# Reviewing substitutions in a minibinder against bacterial rubredoxin

This site on a bacterial rubredoxin poses a problem of mixed chemistry. Its strands expose aromatic and aliphatic side chains, while the neighbouring loops present hydroxyls, backbone groups and charges of both signs. A binder has to displace water from this surface and make up for the hydrogen bonds lost in doing so.

Target sequence: MDRYQCRCQYVYDPVKGDATQGIAPMTPFADLPDSWVCPLCGLSKNFFVKEVGKPTSEQGHPTIKVTVKCFTTLRKAETCDMGEGTEHQLFEGATIHDLVEKLDIPMEAVMIVFVNNTEVDFQTVLKNGDRVALSPKTGGM

Starting minibinder: NNLRRRLRKKYKKKMKKMYDKIAKKHPKYLPSMQRQYDYFEENPDEDPEIQFQTFKEMYDYIMNQ

Computed backbone of the complex, before any changes:
Amino acid sequence: MDRYQCRCQYVYDPVKGDATQGIAPMTPFADLPDSWVCPLCGLSKNFFVKEVGKPTSEQGHPTIKVTVKCFTTLRKAETCDMGEGTEHQLFEGATIHDLVEKLDIPMEAVMIVFVNNTEVDFQTVLKNGDRVALSPKTGGM
Amino acid sequence: NNLRRRLRKKYKKKMKKMYDKIAKKHPKYLPSMQRQYDYFEENPDEDPEIQFQTFKEMYDYIMNQ
């Protein structure tokens, strides 16, 4: 069952339903009555869209693999080391920002990002096989 | 405090040597190294051993390219 997002960013989750309007758990969005409205902003179903731009790990959605190294205080066992690097799978179109979030590293802790030996910004789109290095400030925090 | 100051002098000298080697072999990284060095200079109360280790790891990364 698909999740649907309102323009106000409320997400209808069919697993949870919507108890405020009497919608039971396990109710697909298509089965919601036309009178159902966003519980946060009151917009009708017509203003909901299937969650777009959220990567899925499910069937057929292309993914990429990148190798990540983290310097000093950014290192985390099993997720980001400095040795051979750690491989991570992301959806095609993922950016450095998405990777740093996946690693559970605060954005403000990262000062310098390299992709394939070139300094880049957080908005840079990653490609399959990219090599990423993340450096903190020279105080490690 | 005297120990911290001596460590910073030692590390500053080592960082300068590393910077000079990057300038010769991999000059495209100089702006990145300069920003890291500037942060080191601007934050003298932070742990100089961690500061140097961060600079050195970035240096080693660049030189292994």

All structures and shifts in binding here come from computation, not from experiment.

The binder has 65 residues, so every higher number below belongs to the target. At the start, helix 2 runs past target N117, E119 and T138, while helix 3 lies across target F71, T72 and F114. Each trial modifies the template, meaning the best design so far.

## Trial 1: S32N+E57I

With S32N+E57I, predicted binding is far weaker. In the template, S32 on helix 2 hydrogen-bonds to target E119, and E57 on helix 3 pairs with target R75 and hydrogen-bonds to the T72 backbone. Isoleucine can do neither of glutamate's jobs, a plausible cost, but the variant cannot be placed reliably and is dropped.

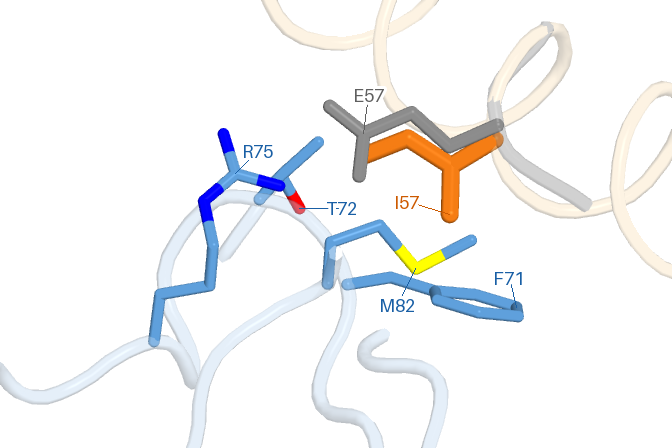
E57I, laid onto the earlier pose, with the old side chain gray, the new one orange and target F71, T72, R75 and M82 blue. These views use one predicted model apiece and draw its polar contacts as dashes; only those that persist from model to model count as bonds in the text.

## Trial 2: E57A+Q65R

E57A+Q65R ranks lower than the template. Alanine still touches target F71 but gives up the R75 salt bridge and the contacts with T72. At the binder's C-terminus, R65 rests against target N117 without glutamine's hydrogen bond. Both substitutions remove polar interactions, so either could be responsible.

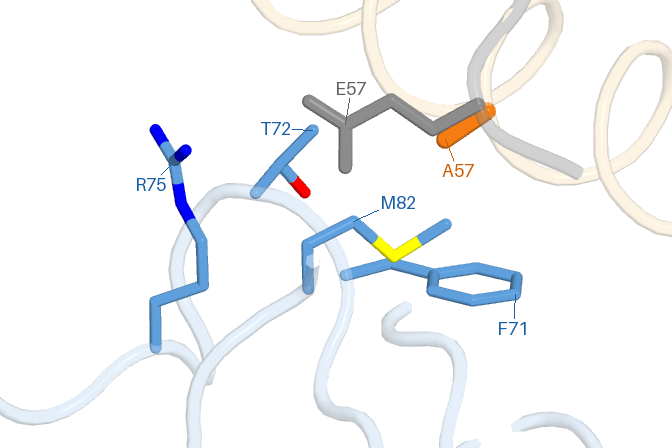
E57A beside target F71, T72, R75 and M82.

## Trial 3: S32Y+R35Y+Y61W

S32Y+R35Y+Y61W is expected to be a much weaker binder. The template's S32 and R35 both engage target E119, while Y61 on helix 3 fits among target F71, M82, F114 and A133. Crowding and the loss of R35's charge are possible causes, though the modelled complex is too uncertain to tell.

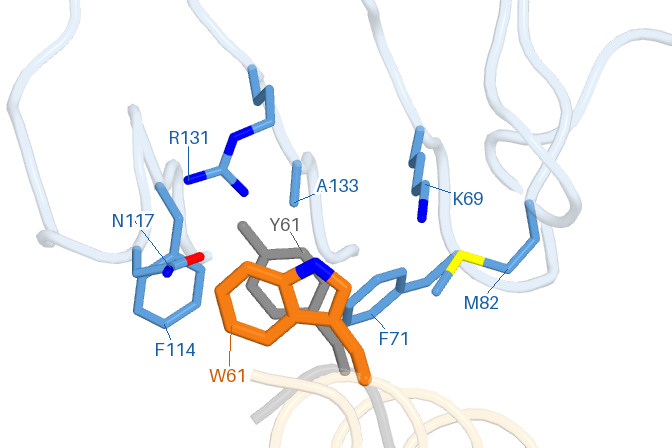
Y61W among target F71, M82, F114, N117 and A133.

## Trial 4: R35M+E46D

The pair R35M+E46D is predicted to bind more weakly. Methionine cannot replace arginine's salt bridge to target E119, and aspartate shortens a loop side chain that had reached target G139. No dependable binding geometry emerges, so these explanations rest on the old contacts alone.

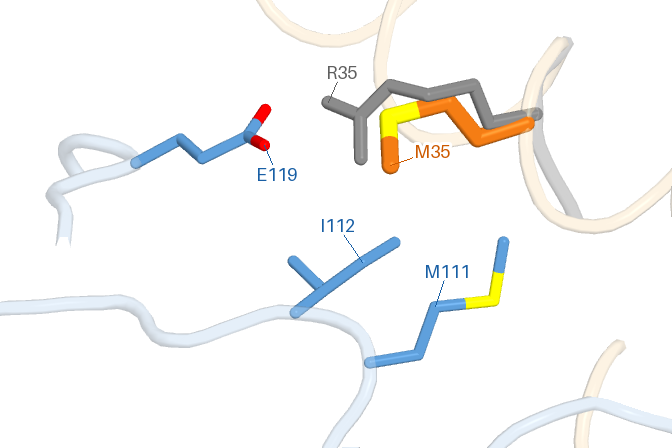
R35M near target M111, I112 and E119.

## Trial 5: F55D+E57R+Q65I

F55D+E57R+Q65I ranks far lower. Aspartate puts a charge where F55 on helix 3 lay against target T138, arginine brings a like charge toward target R75, and isoleucine lacks the amide that bonded to target N117. Each looks unfavourable, but the variant's position on the target is unresolved.

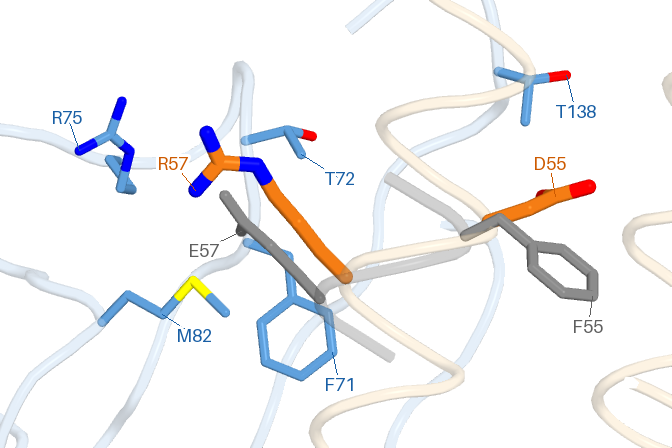
E57R and F55D with target F71, T72, R75 and T138.

## Trial 6: Q36E+Y39L

Q36E+Y39L makes a much poorer predicted binder. On helix 2, the template's Q36 hydrogen-bonds to target S135 and the backbone of P136 and T138, while Y39 covers target K137 and T138. A partly buried carboxylate next to a smaller neighbour may suit this stretch badly, although there is no trustworthy pose to check.

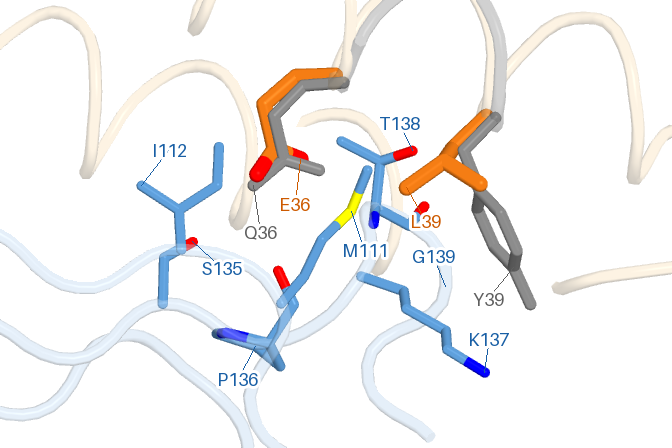
Q36E and Y39L, overlaid on the earlier pose, near target S135, P136, K137 and T138.

## Trial 7: S32K+F55Q

Predicted binding is much weaker for S32K+F55Q. Lysine might seem a natural partner for target E119, but it is far longer than the serine that already reaches it. Glutamine meanwhile replaces a hydrophobic ring beside target T138. The new contacts cannot be read with confidence, leaving the cause open.

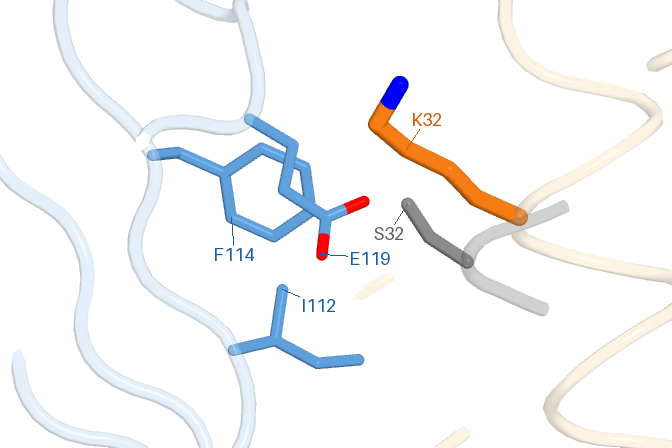
S32K beside target I112, F114 and E119.

## Trial 8: Y61D+Q65L

Y61D+Q65L is expected to be a weaker binder. D61 forms a salt bridge with target K69 and keeps a hydrogen bond to N117, but abandons the ring's contacts with F71, M82, F114 and A133. L65 only grazes the target, and binder K28 and Y29 lose their bonds to the N117 backbone. The new ion pair apparently cannot repay these losses.

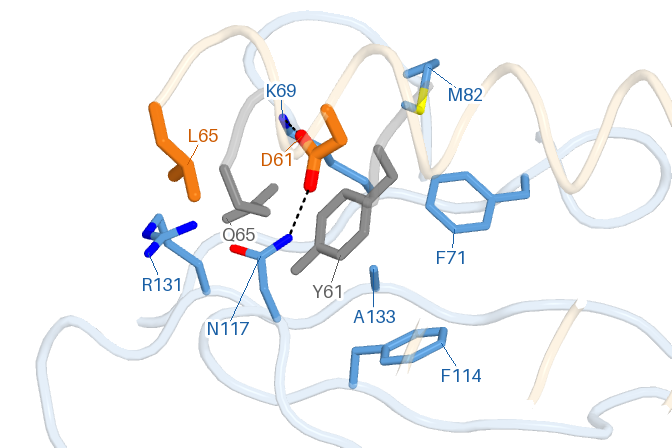
Y61D and Q65L with target K69, F71, F114, N117 and R131.

## Trial 9: F55I+Y61F

F55I+Y61F leaves predicted binding about the same, so the starting design remains the template. F61 still meets target F71, F114 and A133, though it loses M82 and the N117 hydrogen bond. I55 makes no lasting target contact. This suggests that the ring at 61 matters more than its hydroxyl, and that F55's contact with target T138 is dispensable.

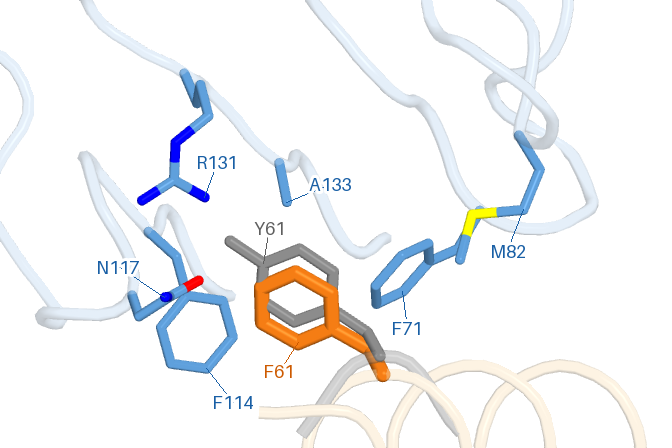
Y61F among target F71, M82, F114, N117 and A133.

## Trial 10: Y29F+I50L

Y29F+I50L is predicted to bind more tightly and becomes the template. On helix 2, F29 stays against target F114 and N117 without tyrosine's hydrogen bond. On helix 3, L50 settles onto target T72 and T73, where isoleucine only brushed the surface. Leucine's branching may fit these threonines better, though neither substitution is tested alone. Binder Q36 also loses its bonds to target S135 and P136.

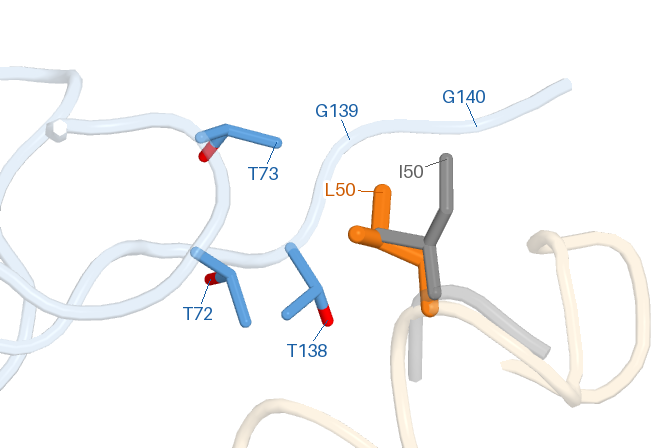
I50L near target T72, T73, T138 and G139.

## Trial 11: F29Y+Y61L

F29Y+Y61L ranks lower than the new template. Restoring tyrosine at 29 recovers the hydrogen bond to the target's N117 backbone. L61 keeps target F71 and F114 but no longer reaches K69 or A133. Leucine probably fills this patch less completely than a ring does, although the reversion may also contribute.

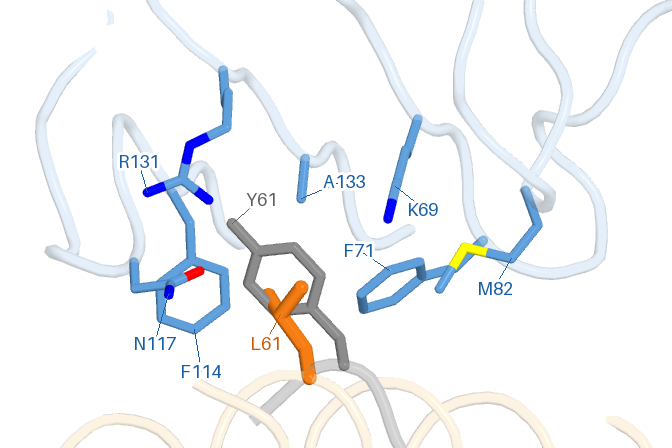
Y61L with target K69, F71, F114 and A133.

## Trial 12: Q51E+E57D+Q65E

The combination Q51E+E57D+Q65E gives a poorer predicted binder. The contacts do not explain why: E51 on helix 3 gains a hydrogen bond to target T138, D57 preserves the links to R75 and the T72 backbone, and E65 forms a salt bridge with R131. The cost of stripping water from extra carboxylates is one possibility.

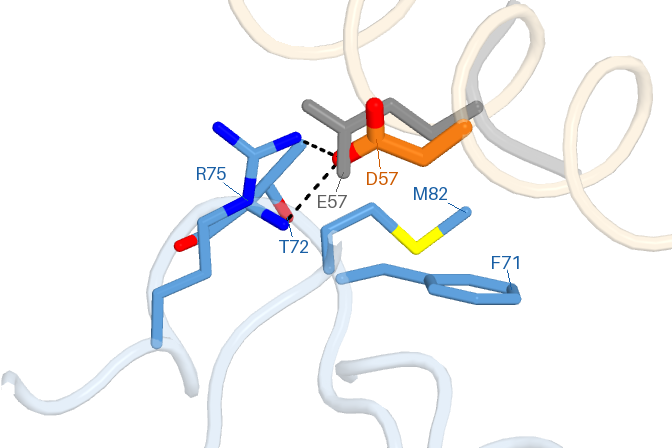
E57D next to target F71, T72, R75 and M82.

## Trial 13: R35K+E57K+Q65L

R35K+E57K+Q65L is predicted to bind far more weakly. K35 maintains the salt bridge with target E119. K57, however, loses target R75 and T72, and L65 forfeits hydrogen bonds to N117 and R131. Reversing the charge beside R75 is a likely contributor, alongside the polar losses at the C-terminus.

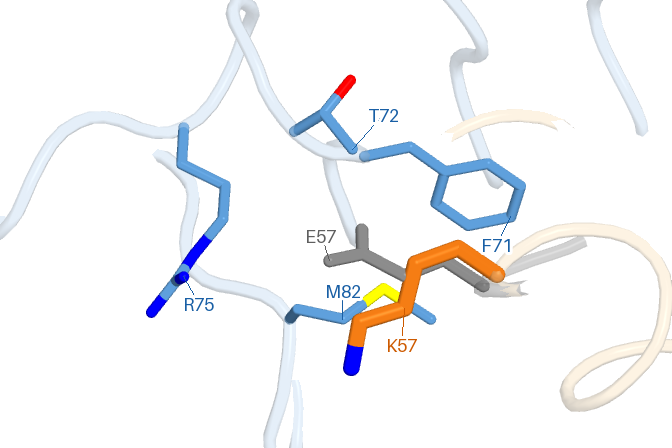
E57K with target F71, T72, R75 and M82.

## Trial 14: Y19L+Q36M+F40Y

Predicted binding is stronger with Y19L+Q36M+F40Y, and all three substitutions are carried forward. Q36 has only glancing contacts by this stage, whereas M36 lies against target M111 and I112, a reasonable setting for a flexible nonpolar chain. Positions 19 on helix 1 and 40 on helix 2 have no consistent target contact before or after, but could contribute through the binder's fold.

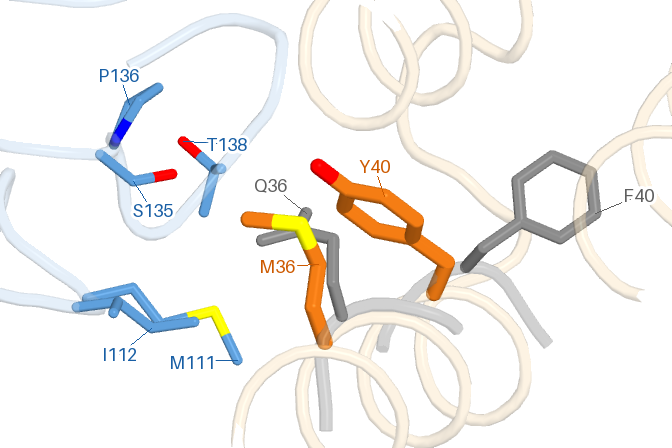
Q36M and F40Y near target M111, I112, S135 and T138.

## Trial 15: K9R+P48I

K9R+P48I ranks higher and becomes the template. Neither position 9 on helix 1 nor position 48 on helix 3 holds a contact with the target in either design, so the interface offers no explanation. An indirect effect on helix geometry or internal packing is conceivable.

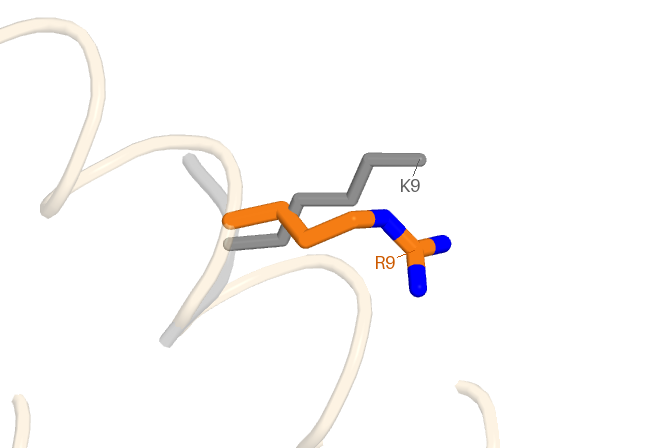
K9R, with no target residue near enough to draw.

## Trial 16: K25E+M36Q+T54V

K25E+M36Q+T54V ranks about level with the template and is not adopted. On helix 3, V54 trades threonine's hydrogen bond to target T72 for nonpolar contact with T72 and T138. Q36 retains target I112 but loses M111, and E25 on helix 1 stays off the interface. Either these changes are each tolerated, or their effects offset one another.

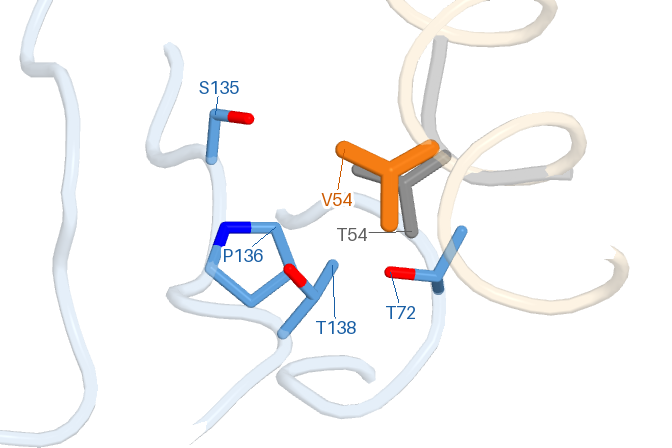
T54V beside target T72, S135, P136 and T138.

## Trial 17: R35Q+E46L+M58I

R35Q+E46L+M58I is a far poorer predicted binder. From helix 3, M58 spans target F71, I112, F114 and S135, while the shorter, branched isoleucine reaches only F71. Q35 also loses the salt bridge to target E119, and L46 the hydrogen bond to T138. The drop may reflect damage to both the nonpolar centre and its polar surroundings.

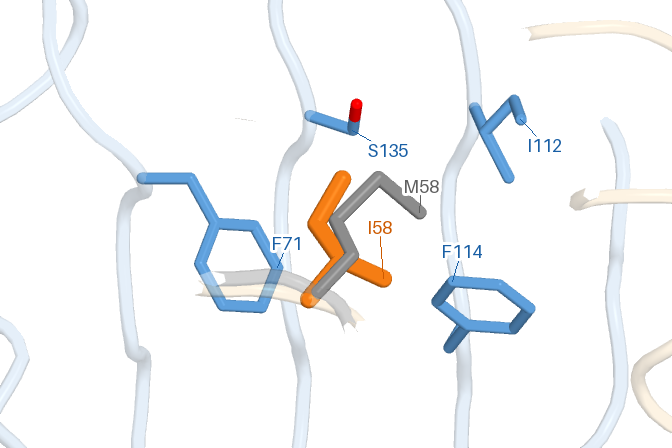
M58I with target F71, I112, F114 and S135.

## Trial 18: Y39M+Y61E

For Y39M+Y61E, predicted binding is far weaker. M39 touches target M111, as tyrosine does in the template. E61 pairs with target K69 and remains against F71 and M82 but loses A133, while binder M58 slips off I112. As with aspartate, a salt bridge seems a poor exchange for a ring on this largely nonpolar patch.

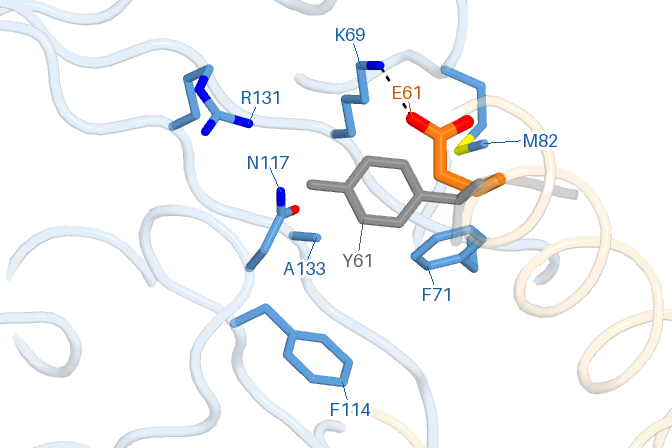
Y61E among target K69, F71, M82, F114 and A133.

## Trial 19: Q51I+E57Y

Q51I+E57Y is expected to be a much weaker binder, and the template stands. Y57 lies against target T72 and M82 but makes neither the R75 salt bridge nor the bond to the T72 backbone. I51 keeps only a faint contact with target T138. Aromatic bulk at 57 does not appear to compensate for these losses.

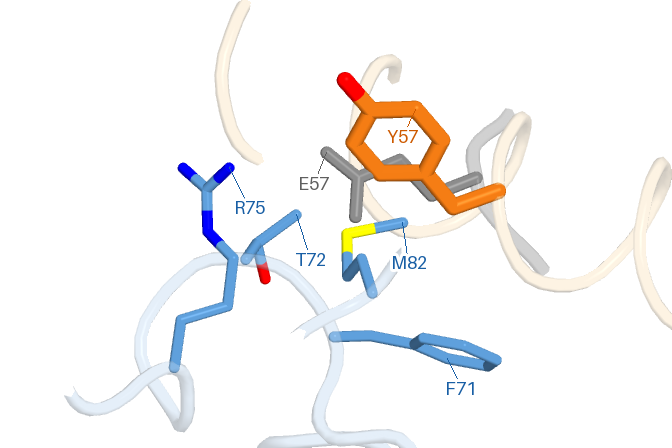
E57Y alongside target F71, T72, R75 and M82.

## The final design: K9R+Y19L+Y29F+Q36M+F40Y+P48I+I50L

The best design is that of trial 15, which includes the substitutions from trials 10 and 14. It ranks far higher than the start, and its interface is modelled with confidence.

Final sequence: NNLRRRLRRKYKKKMKKMLDKIAKKHPKFLPSMQRMYDYYEENPDEDIELQFQTFKEMYDYIMNQ

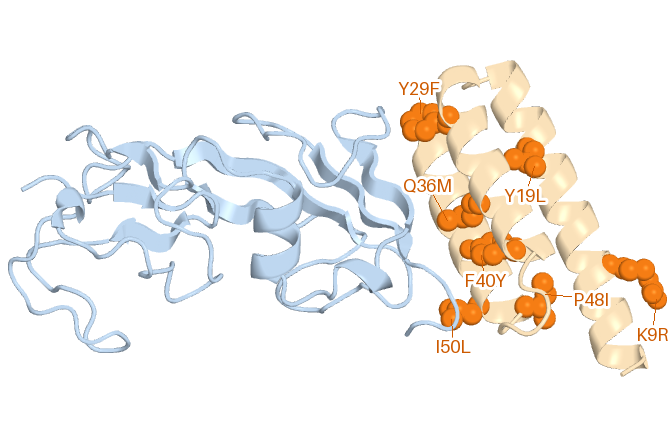
The final complex, with the target pale blue, the binder pale orange and side chains that differ from the start as orange spheres.

## What this target wants from a binder

The predictions favor nonpolar cover for the target's strands. Binder M58 stretches across F71, I112 and F114, with F29 on F114 and M36 on M111 and I112, although glutamine at 36 is tolerated in one combination. Position 61 appears to want tyrosine or phenylalanine against target F71 and A133. At the edge, leucine at 50 suits target T73.

Around this centre, the predictions favor keeping specific polar partners: binder E57 with target R75 and the T72 backbone, S32 and R35 with E119, E46 with T138, and Q65 with N117 and R131. Every variant that replaces E57 ranks lower, even the one with aspartate. Positions 54 and 55 seem more permissive, accepting valine and isoleucine respectively.

Because the substitutions come in groups, these preferences remain inferences. With that caution, the predictions argue against a positive or uncharged residue at 57, an acid at 61, a shorter branched chain at 58, larger residues at 32 and polar ones at 55. They also disfavor gaining a salt bridge at the expense of packing on the target's nonpolar patch.